The target is a DUF4174 domain-containing protein from Rhodobacterales.

Target sequence: MNRLQRLTLLAALTALPLAQSVSAQEAEGQSPAPDATLSEDAAPADLSAEEAAPAFEIRDGYDVDIAEYQWTHRPVVVFADSPADPRYQEQIDELLQDIPALMTRDVVVFVDTDPKARSALRKKLRPRGFMLVLLGKDGGVKLRKPLPWSVRELSRTIDKMPMRQREIEARREG

Starting minibinder sequence: MPPRYRQIGNTFIVDDLEMARRVAYAYGLTLAFHLPSSNSYGLRDASGKSRTIIIETEEERRRRAQ

Modelled complex:
């Protein structure tokens, strides 16, 4: 049981070079250290891409080809004139309340907060101001609302769809 | 000197990505998604409420200042 003492010797020897490096690096990084952990690695692309792969949560709608999701997903598209729009932010709050309920219904969420970009989704769905749109798996518009909706309300709308009822029955039968 | 960031309701407006990270850390915000097309981030605070960070370009800052 002498292995603990060997480890102590090795660990203590490397502290000095690290301290000197930290001093030089502290001059570079004046802020309270945590910014390095929030660097470009934690930033925008990795988190969205990793979490979105199997059951998408919230994605930028600018460059989406919505036809890719036909027959596999139910797109929920949130339009606003700015990412600062309070109705957009309220709609995001609502969607984040129950991600599992959206995922089990094959919902994928797209947001488009820049009308000047003239995205394909805007050309197809032609929103004005804030607009919430639900598409069925058949690609048809099932809902258009100028006010935020809850996951419960979206789920009720989806659960009335015949294709959704068949999905539920098929899952129970195995 | 202009302030390091502005806050309007649930929205923070910053000049660059470094300030976006500082604001996210200072307010305990967790990244939920990124909108490259509008140069903005959707985040959650500790209570689960949605927050927005917008990175304003230099051109946008100049237009606002005029």
């Amino acid at each position: 049981m002498n292995r603990l003492q060997r480890l102590t010797l090795l660990a203590a020897l490397t502290a000095l070079p690290l301290a000197q490096s930290v001093s030089a690096q502290e001059a570079e990084g004046q802020s309270p250290a945590p910014d390095a952990t929030l660097s470009e690695d934690a930033a925008p692309a990795d988190l969205s891409a990793e979490e979105a792969a199997p059951a998408f949560e919230i994605r930028d709608g600018y460059d989406v080809d919505i036809a890719e999701y036909q027959w596999t997903h139910r797109p929920v598209v949130v339009f606003a004139d700015s990412p600062a729009d309070p109705r957009y932010q309220e709609q995001i709050d609502e969607l984040l309340q129950d991600i599992p309920a959206l995922m089990t219904r094959d919902v994928v969420v797209f947001v488009d907060t820049d009308p000047k970009a003239r995205s394909a989704l805007r050309k197809k769905l032609r929103p004005r101001g804030f607009m919430l749109v639900l598409l069925g798996k058949d690609g048809g518009v099932k809902l258009r609302k100028p006010l935020p909706w809850s996951v419960r309300e979206l789920s009720r709308t989806i659960d009335k769809m015949p294709m959704r009822q068949r999905e539920i029955e098929a899952r129970r039968e195995g | 000197m202009p302030p390091r960031y502005r806050q309007i309701g649930n929205t923070f407006i910053v000049d660059d990505l470094e300030m976006a990270r500082r604001v996210a850390y200072a307010y305990g915000l967790t990244l939920a998604f990124h909108l490259p097309s509008s140069n903005s981030y959707g985040l959650r605070d500790a209570s689960g409420k949605s927050r927005t960070i917008i990175i304003e370009t230099e051109e946008e800052r100049r237009r606002r200042a005029q």

All complexes here are computer models, and the binding outcomes drawn from them are predictions rather than measurements.

The first round changes binder Leu35 to Met and Ile54 to Lys, a pair strongly disfavored by the calculation. In the starting design, Leu35 rests against target Asp60 and Val111, and Ile54 against target Pro83. The variant cannot be placed reliably, so disruption of that packing is only an inference. The starting design remains the template, the best design so far, on which the next substitutions are made.

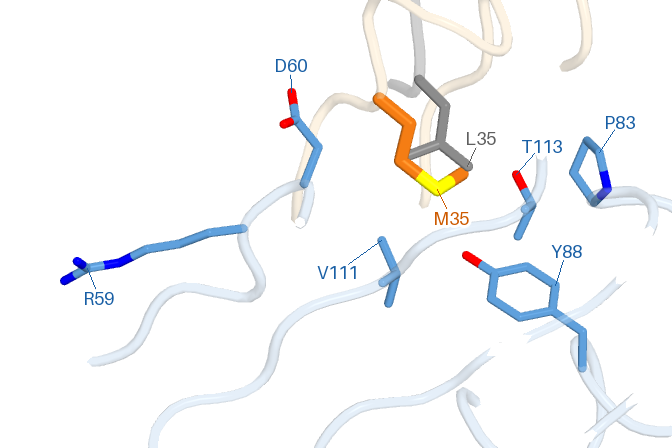
Binder Leu35 to Met near target Asp60 and Val111, with the old side chain gray, the new one orange and target residues blue. These views use one predicted model apiece and draw its polar contacts as dashes; only those that persist from model to model count as bonds in the text.

Next, binder Phe33 to Tyr, Tyr41 to Trp and Ser50 to Leu are predicted to weaken binding. Phe33 sits among target Ile58, Tyr88 and Ile92, Ser50 meets target Asp93, and Tyr41 has no consistent partner. An added hydroxyl may suit the greasy patch around position 33 poorly, but the variant's position is too uncertain to tell.

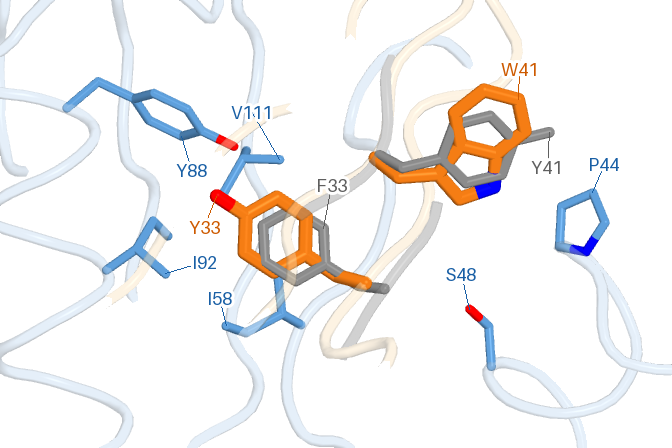
Binder Phe33 to Tyr and Tyr41 to Trp, overlaid on the template's pose, near target Ile58, Tyr88 and Ile92.

For binder Ser37 to Phe with Ser40 to Val, the predicted effect is strongly negative. Loop residue Ser37 hydrogen-bonds to target Asp60 through both backbone and side chain, while Ser40 lies against target Pro83. Phenylalanine cannot make the side-chain bond, a plausible cost, although no dependable complex emerges.

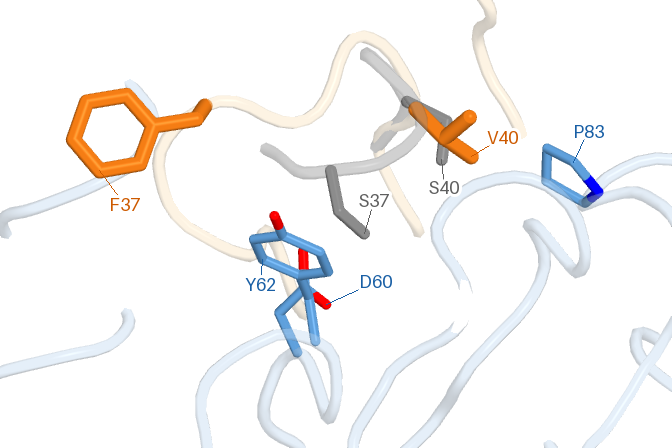
Binder Ser37 to Phe and Ser40 to Val, overlaid on the template's pose, with target Asp60, Tyr62 and Pro83.

Round four, binder Ala32 to Val and Gly42 to Asn, is favored by the calculation. Neither original strand residue consistently reaches the target. Now Val32 meets target Leu96, and the Asn42 amide hydrogen-bonds to target Tyr88. The binder also shifts, bringing Phe33 against target Val111 and Leu35 against target Thr113. The larger side chains appear to fill unused space, and both enter the template.

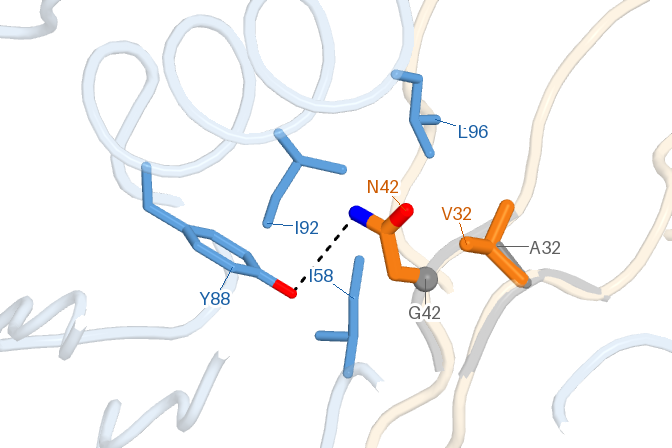
Binder Ala32 to Val and Gly42 to Asn near target Tyr88 and Leu96, with the old binder overlaid on the new pose.

Changing binder Phe33 to Leu and Tyr41 to His is predicted to weaken binding greatly. In this template, Phe33 contacts target Ile58, Tyr88, Ile92 and Val111, and Tyr41 reaches target Leu47. Smaller side chains may cover these hydrophobic surfaces less well, though the variant has no trustworthy placement to confirm it.

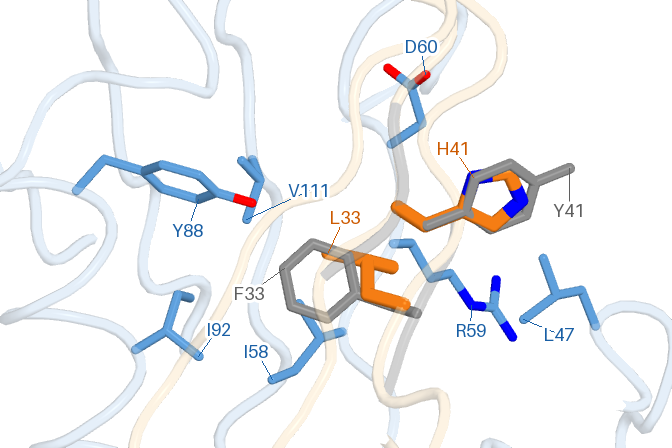
Binder Phe33 to Leu and Tyr41 to His, overlaid on the template's pose, near target Leu47, Ile58 and Ile92.

The calculation disfavors binder Tyr25 to Val with Leu35 to Met. On the binder's helix, Tyr25 spans target Ala42, Ala43 and Pro44, whereas valine reaches only Pro44. Met35 keeps target Asp60 and Val111 but loses Thr113. The binder moves and its Asn42 loses the hydrogen bond to target Tyr88, so the cost may be spread over several sites.

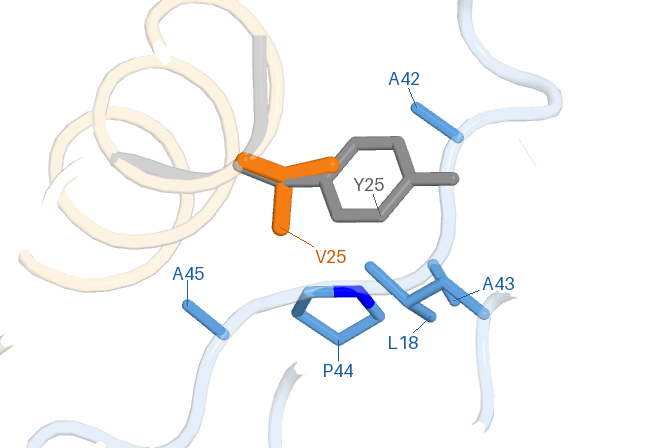
Binder Tyr25 to Val near target Ala42, Ala43 and Pro44, with the old binder overlaid on the new pose.

Binder Ser38 to Val, Ser50 to Thr and Thr52 to Val together are predicted to strengthen binding. Val38 gives up a hydrogen bond to target Thr113 and lies against Pro83 and Asp114. Val52 loses hydrogen bonds to target Gln89 and the Pro83 backbone but touches both residues. Thr50 loses target Ile92, keeps its backbone bond to Asp93 and adds a side-chain bond there. Nonpolar cover for the proline ring and the added bond may outweigh the losses. All three substitutions join the template.

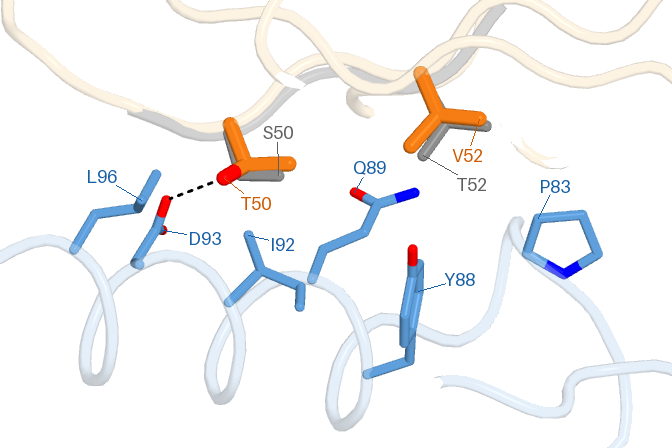
Binder Ser50 to Thr and Thr52 to Val beside target Pro83, Gln89 and Asp93.

With binder Arg21 to Val and Ser37 to Tyr, the predicted effect is negative. Arg21 lies along target Pro44 and Leu47 and shares a backbone hydrogen bond with Ala45; valine keeps none of this. Tyr37 still touches target Tyr62 but no longer bonds to Asp60. As the binder shifts, its Leu31 and Tyr41 also leave target Leu47, suggesting that two separate patches loosen.

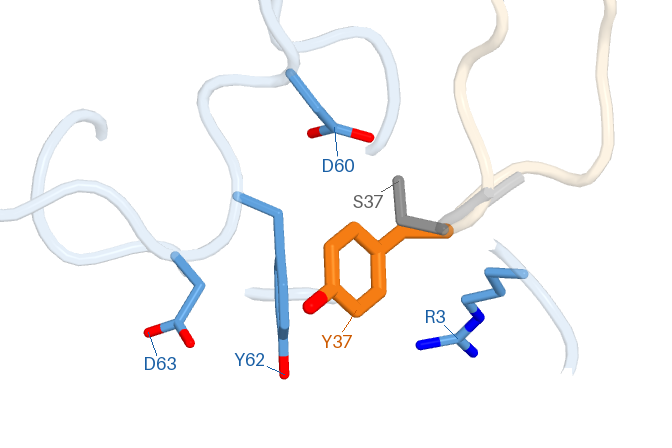
Binder Ser37 to Tyr near target Asp60 and Tyr62, with the old binder overlaid on the new pose.

Round nine pairs binder Pro3 to Leu with Leu31 to Tyr and is favored by the calculation. Tyr31 retains contact with target Leu47 and extends to Ser48, while the binder resettles and its Arg21 leaves target Pro44. Position 3 has no lasting contact in either form, so the tyrosine's reach is the likelier explanation, though it is not tested alone. The template takes both substitutions.

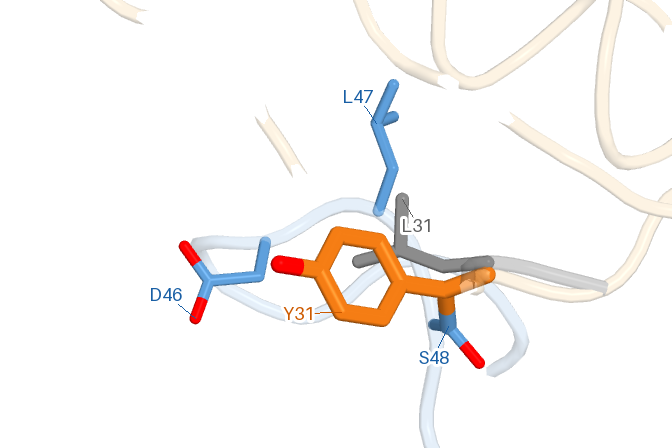
Binder Leu31 to Tyr near target Asp46, Leu47 and Ser48, with the old binder overlaid on the new pose.

Binder Pro2 to Tyr and Ile54 to Asn are predicted to weaken binding sharply. Position 2 stays unengaged, Asn54 only grazes target Pro83, and binder Val52 loses that proline too. In the shifted complex, the binder's helix gains contacts with target Pro44 and Ala45, but these apparently cannot make up for uncovering Pro83.

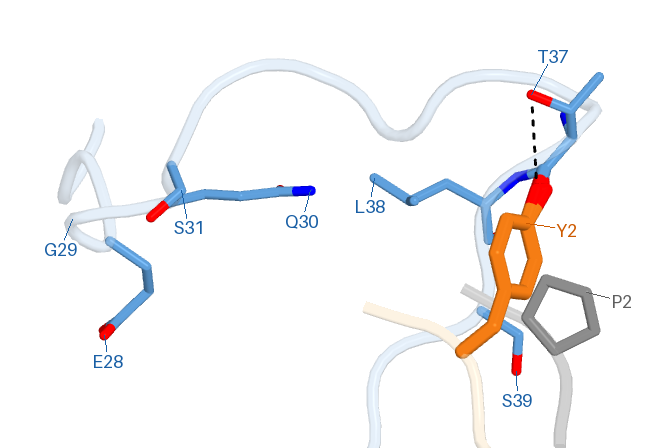
Binder Pro2 to Tyr, shown with target Glu28, Gln30 and Ser31.

The combination of binder Leu17 to Ala, Tyr25 to Pro and Arg44 to Tyr is strongly disfavored by the calculation. The binder moves, with position 17 losing target Leu47 and position 25 losing target Leu38 and Ala42. Proline may also distort the helix. A new contact between Tyr44 and target Leu96 does not rescue the design.

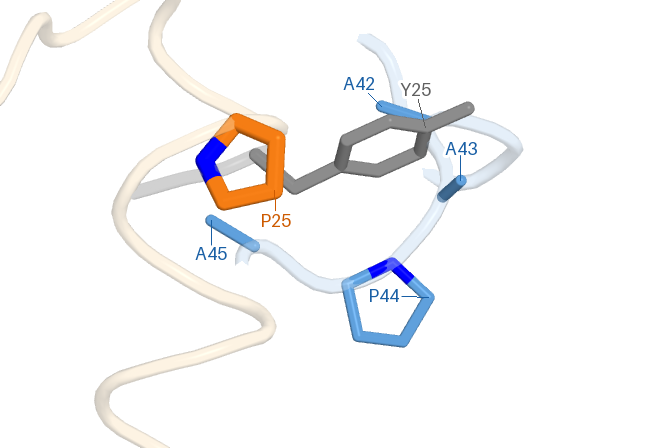
Binder Tyr25 to Pro near target Ala42 and Pro44, with the old binder overlaid on the new pose.

When binder Tyr25 to Val accompanies Phe33 to Trp, the predicted effect is strongly negative. The template's Tyr25 covers target Leu38 and Ala42, and its Phe33 fits against target Ile58 and Ile92. Valine may be too short and tryptophan too bulky, but the model offers no reliable arrangement to check.

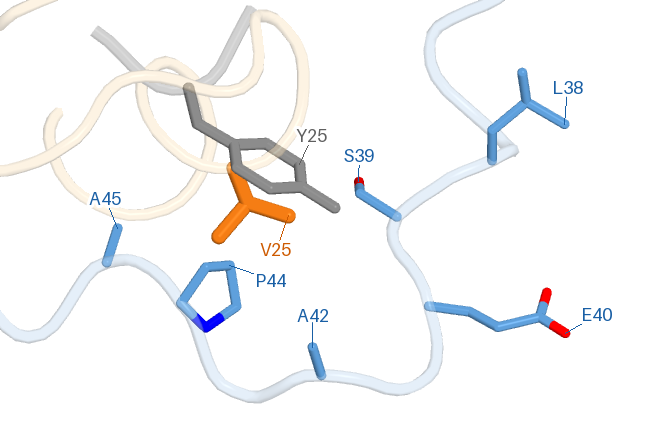
Binder Tyr25 to Val beside target Leu38, Ala42 and Pro44.

Round thirteen, binder Leu35 to Lys and Val38 to Thr, is predicted to weaken binding greatly. Both positions keep their partners in a shifted complex, and Lys35 adds a salt bridge to target Asp60, a hydrogen bond to Thr113 and contact with Asp112. These contacts do not explain the result. Possibly, stripping water from the new polar groups costs more than their bonds return.

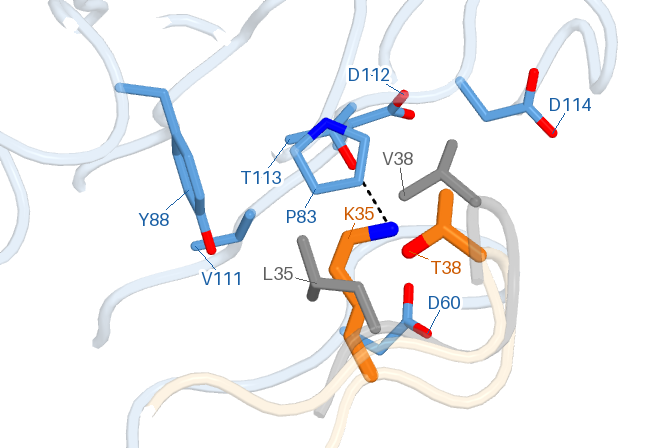
Binder Leu35 to Lys and Val38 to Thr among target Asp60, Pro83, Val111 and Thr113.

Binder Leu35 to Gly, Tyr41 to Phe and Lys49 to Arg are heavily disfavored by the calculation. Glycine removes the side chain that meets target Asp60 and Val111. The other changes look milder, since Tyr41 rests on target Leu47 and Lys49 merely brushes target Asp93, but the variant's contacts cannot be established.

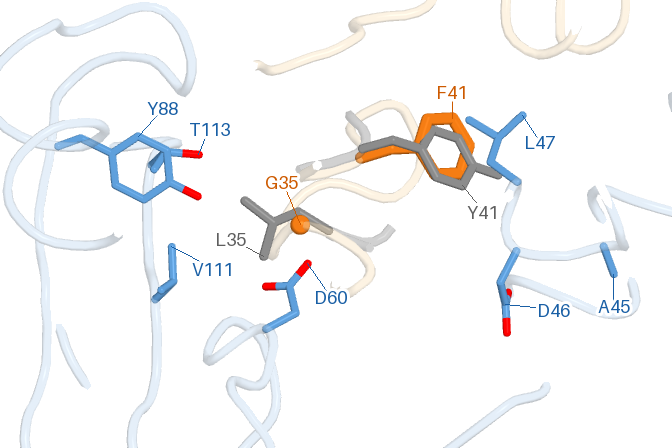
Binder Leu35 to Gly and Tyr41 to Phe, overlaid on the template's pose, near target Leu47, Asp60 and Val111.

For binder Ser37 to Asn, Ser40 to Leu and Lys49 to Asp, the predicted effect is large and negative. The serines sit against target Asp60 and Pro83, respectively, where larger groups may not fit, and Asp49 could repel target Asp93. With the variant's placement unresolved, both ideas remain tentative.

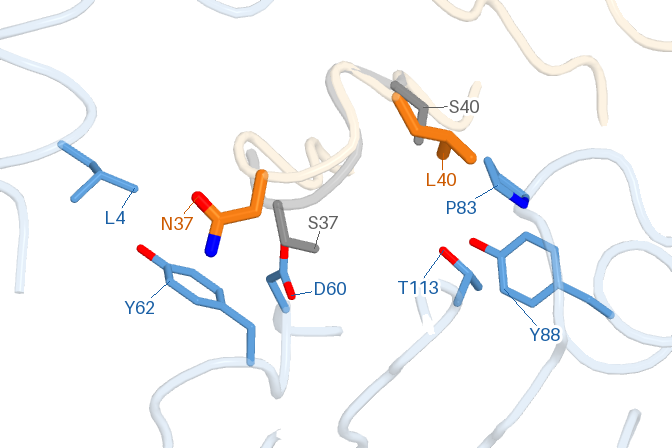
Binder Ser37 to Asn and Ser40 to Leu, overlaid on the template's pose, near target Asp60, Tyr62 and Pro83.

Changing binder Arg21 to His and Ser37 to Trp is predicted to weaken binding substantially. The binder shifts, and His21 loses target Leu47 while only skimming Ala43. Trp37 touches target Tyr62, Asp114 and Ala117 and hydrogen-bonds to Asp114, but the bonds to Asp60 disappear. Broader contact seems a poor replacement for that anchor.

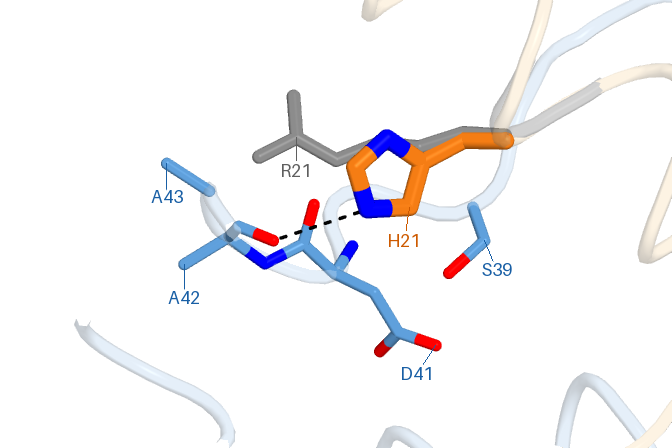
Binder Arg21 to His near target Ala42 and Ala43, with the old binder overlaid on the new pose.

Binder Pro2 to Lys, Tyr25 to Arg and Arg44 to Leu leave predicted binding essentially unchanged. Arg25 trades target Leu38 for a longer run from Ala42 to Ala45, hydrogen-bonding to the Ala43 backbone. In the shifted binder, Leu44 meets target Leu96, Lys2 grazes target Ser31 and Arg21 regains target Pro44. The added contacts bring no clear advantage, and the template stands.

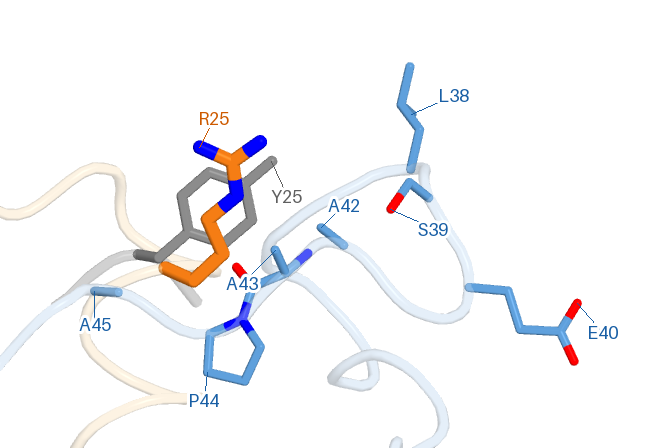
Binder Tyr25 to Arg beside target Leu38, Ala42, Ala43 and Pro44.

The best design is the template from round nine, carrying binder Pro3 to Leu, Leu31 to Tyr, Ala32 to Val, Ser38 to Val, Gly42 to Asn, Ser50 to Thr and Thr52 to Val. It is predicted to bind far better than the starting design, and its interface is modeled with confidence.

Final sequence: MPLRYRQIGNTFIVDDLEMARRVAYAYGLTYVFHLPSVNSYNLRDASGKTRVIIIETEEERRRRAQ

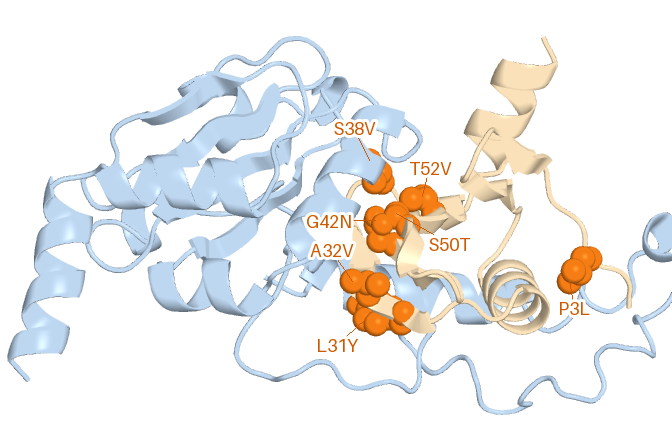
The whole final complex, with the target pale blue, the binder pale orange and side chains that differ from the start as orange spheres.

The predictions favor a binder whose strands cover the target's hydrophobic patches: Phe33 on target Ile58 and Ile92, Leu35 on Val111, and Val32 on Leu96. Around target Pro83, they favor nonpolar binder Val38, Val52 and Ile54 beside a small Ser40. Binder Leu17, Arg21, Tyr31 and Tyr41 gather long or aromatic side chains around target Leu47, while position 25 appears to need the reach of tyrosine or arginine. The favored hydrogen bonds come from compact polar binder residues: Ser37 to target Asp60, Asn42 to Tyr88, Thr11 to Gln89 and Thr50 to Asp93.

Every round combines substitutions, so preferences at single positions are inferred. With that limit, the calculations argue against replacing binder Phe33, Leu35 or Ser37, enlarging Ser40, making position 54 polar, or shortening the helix side chains that meet the target. They favor modest additions that keep these anchors in place, and extra contacts alone, even a salt bridge, do not ensure stronger predicted binding.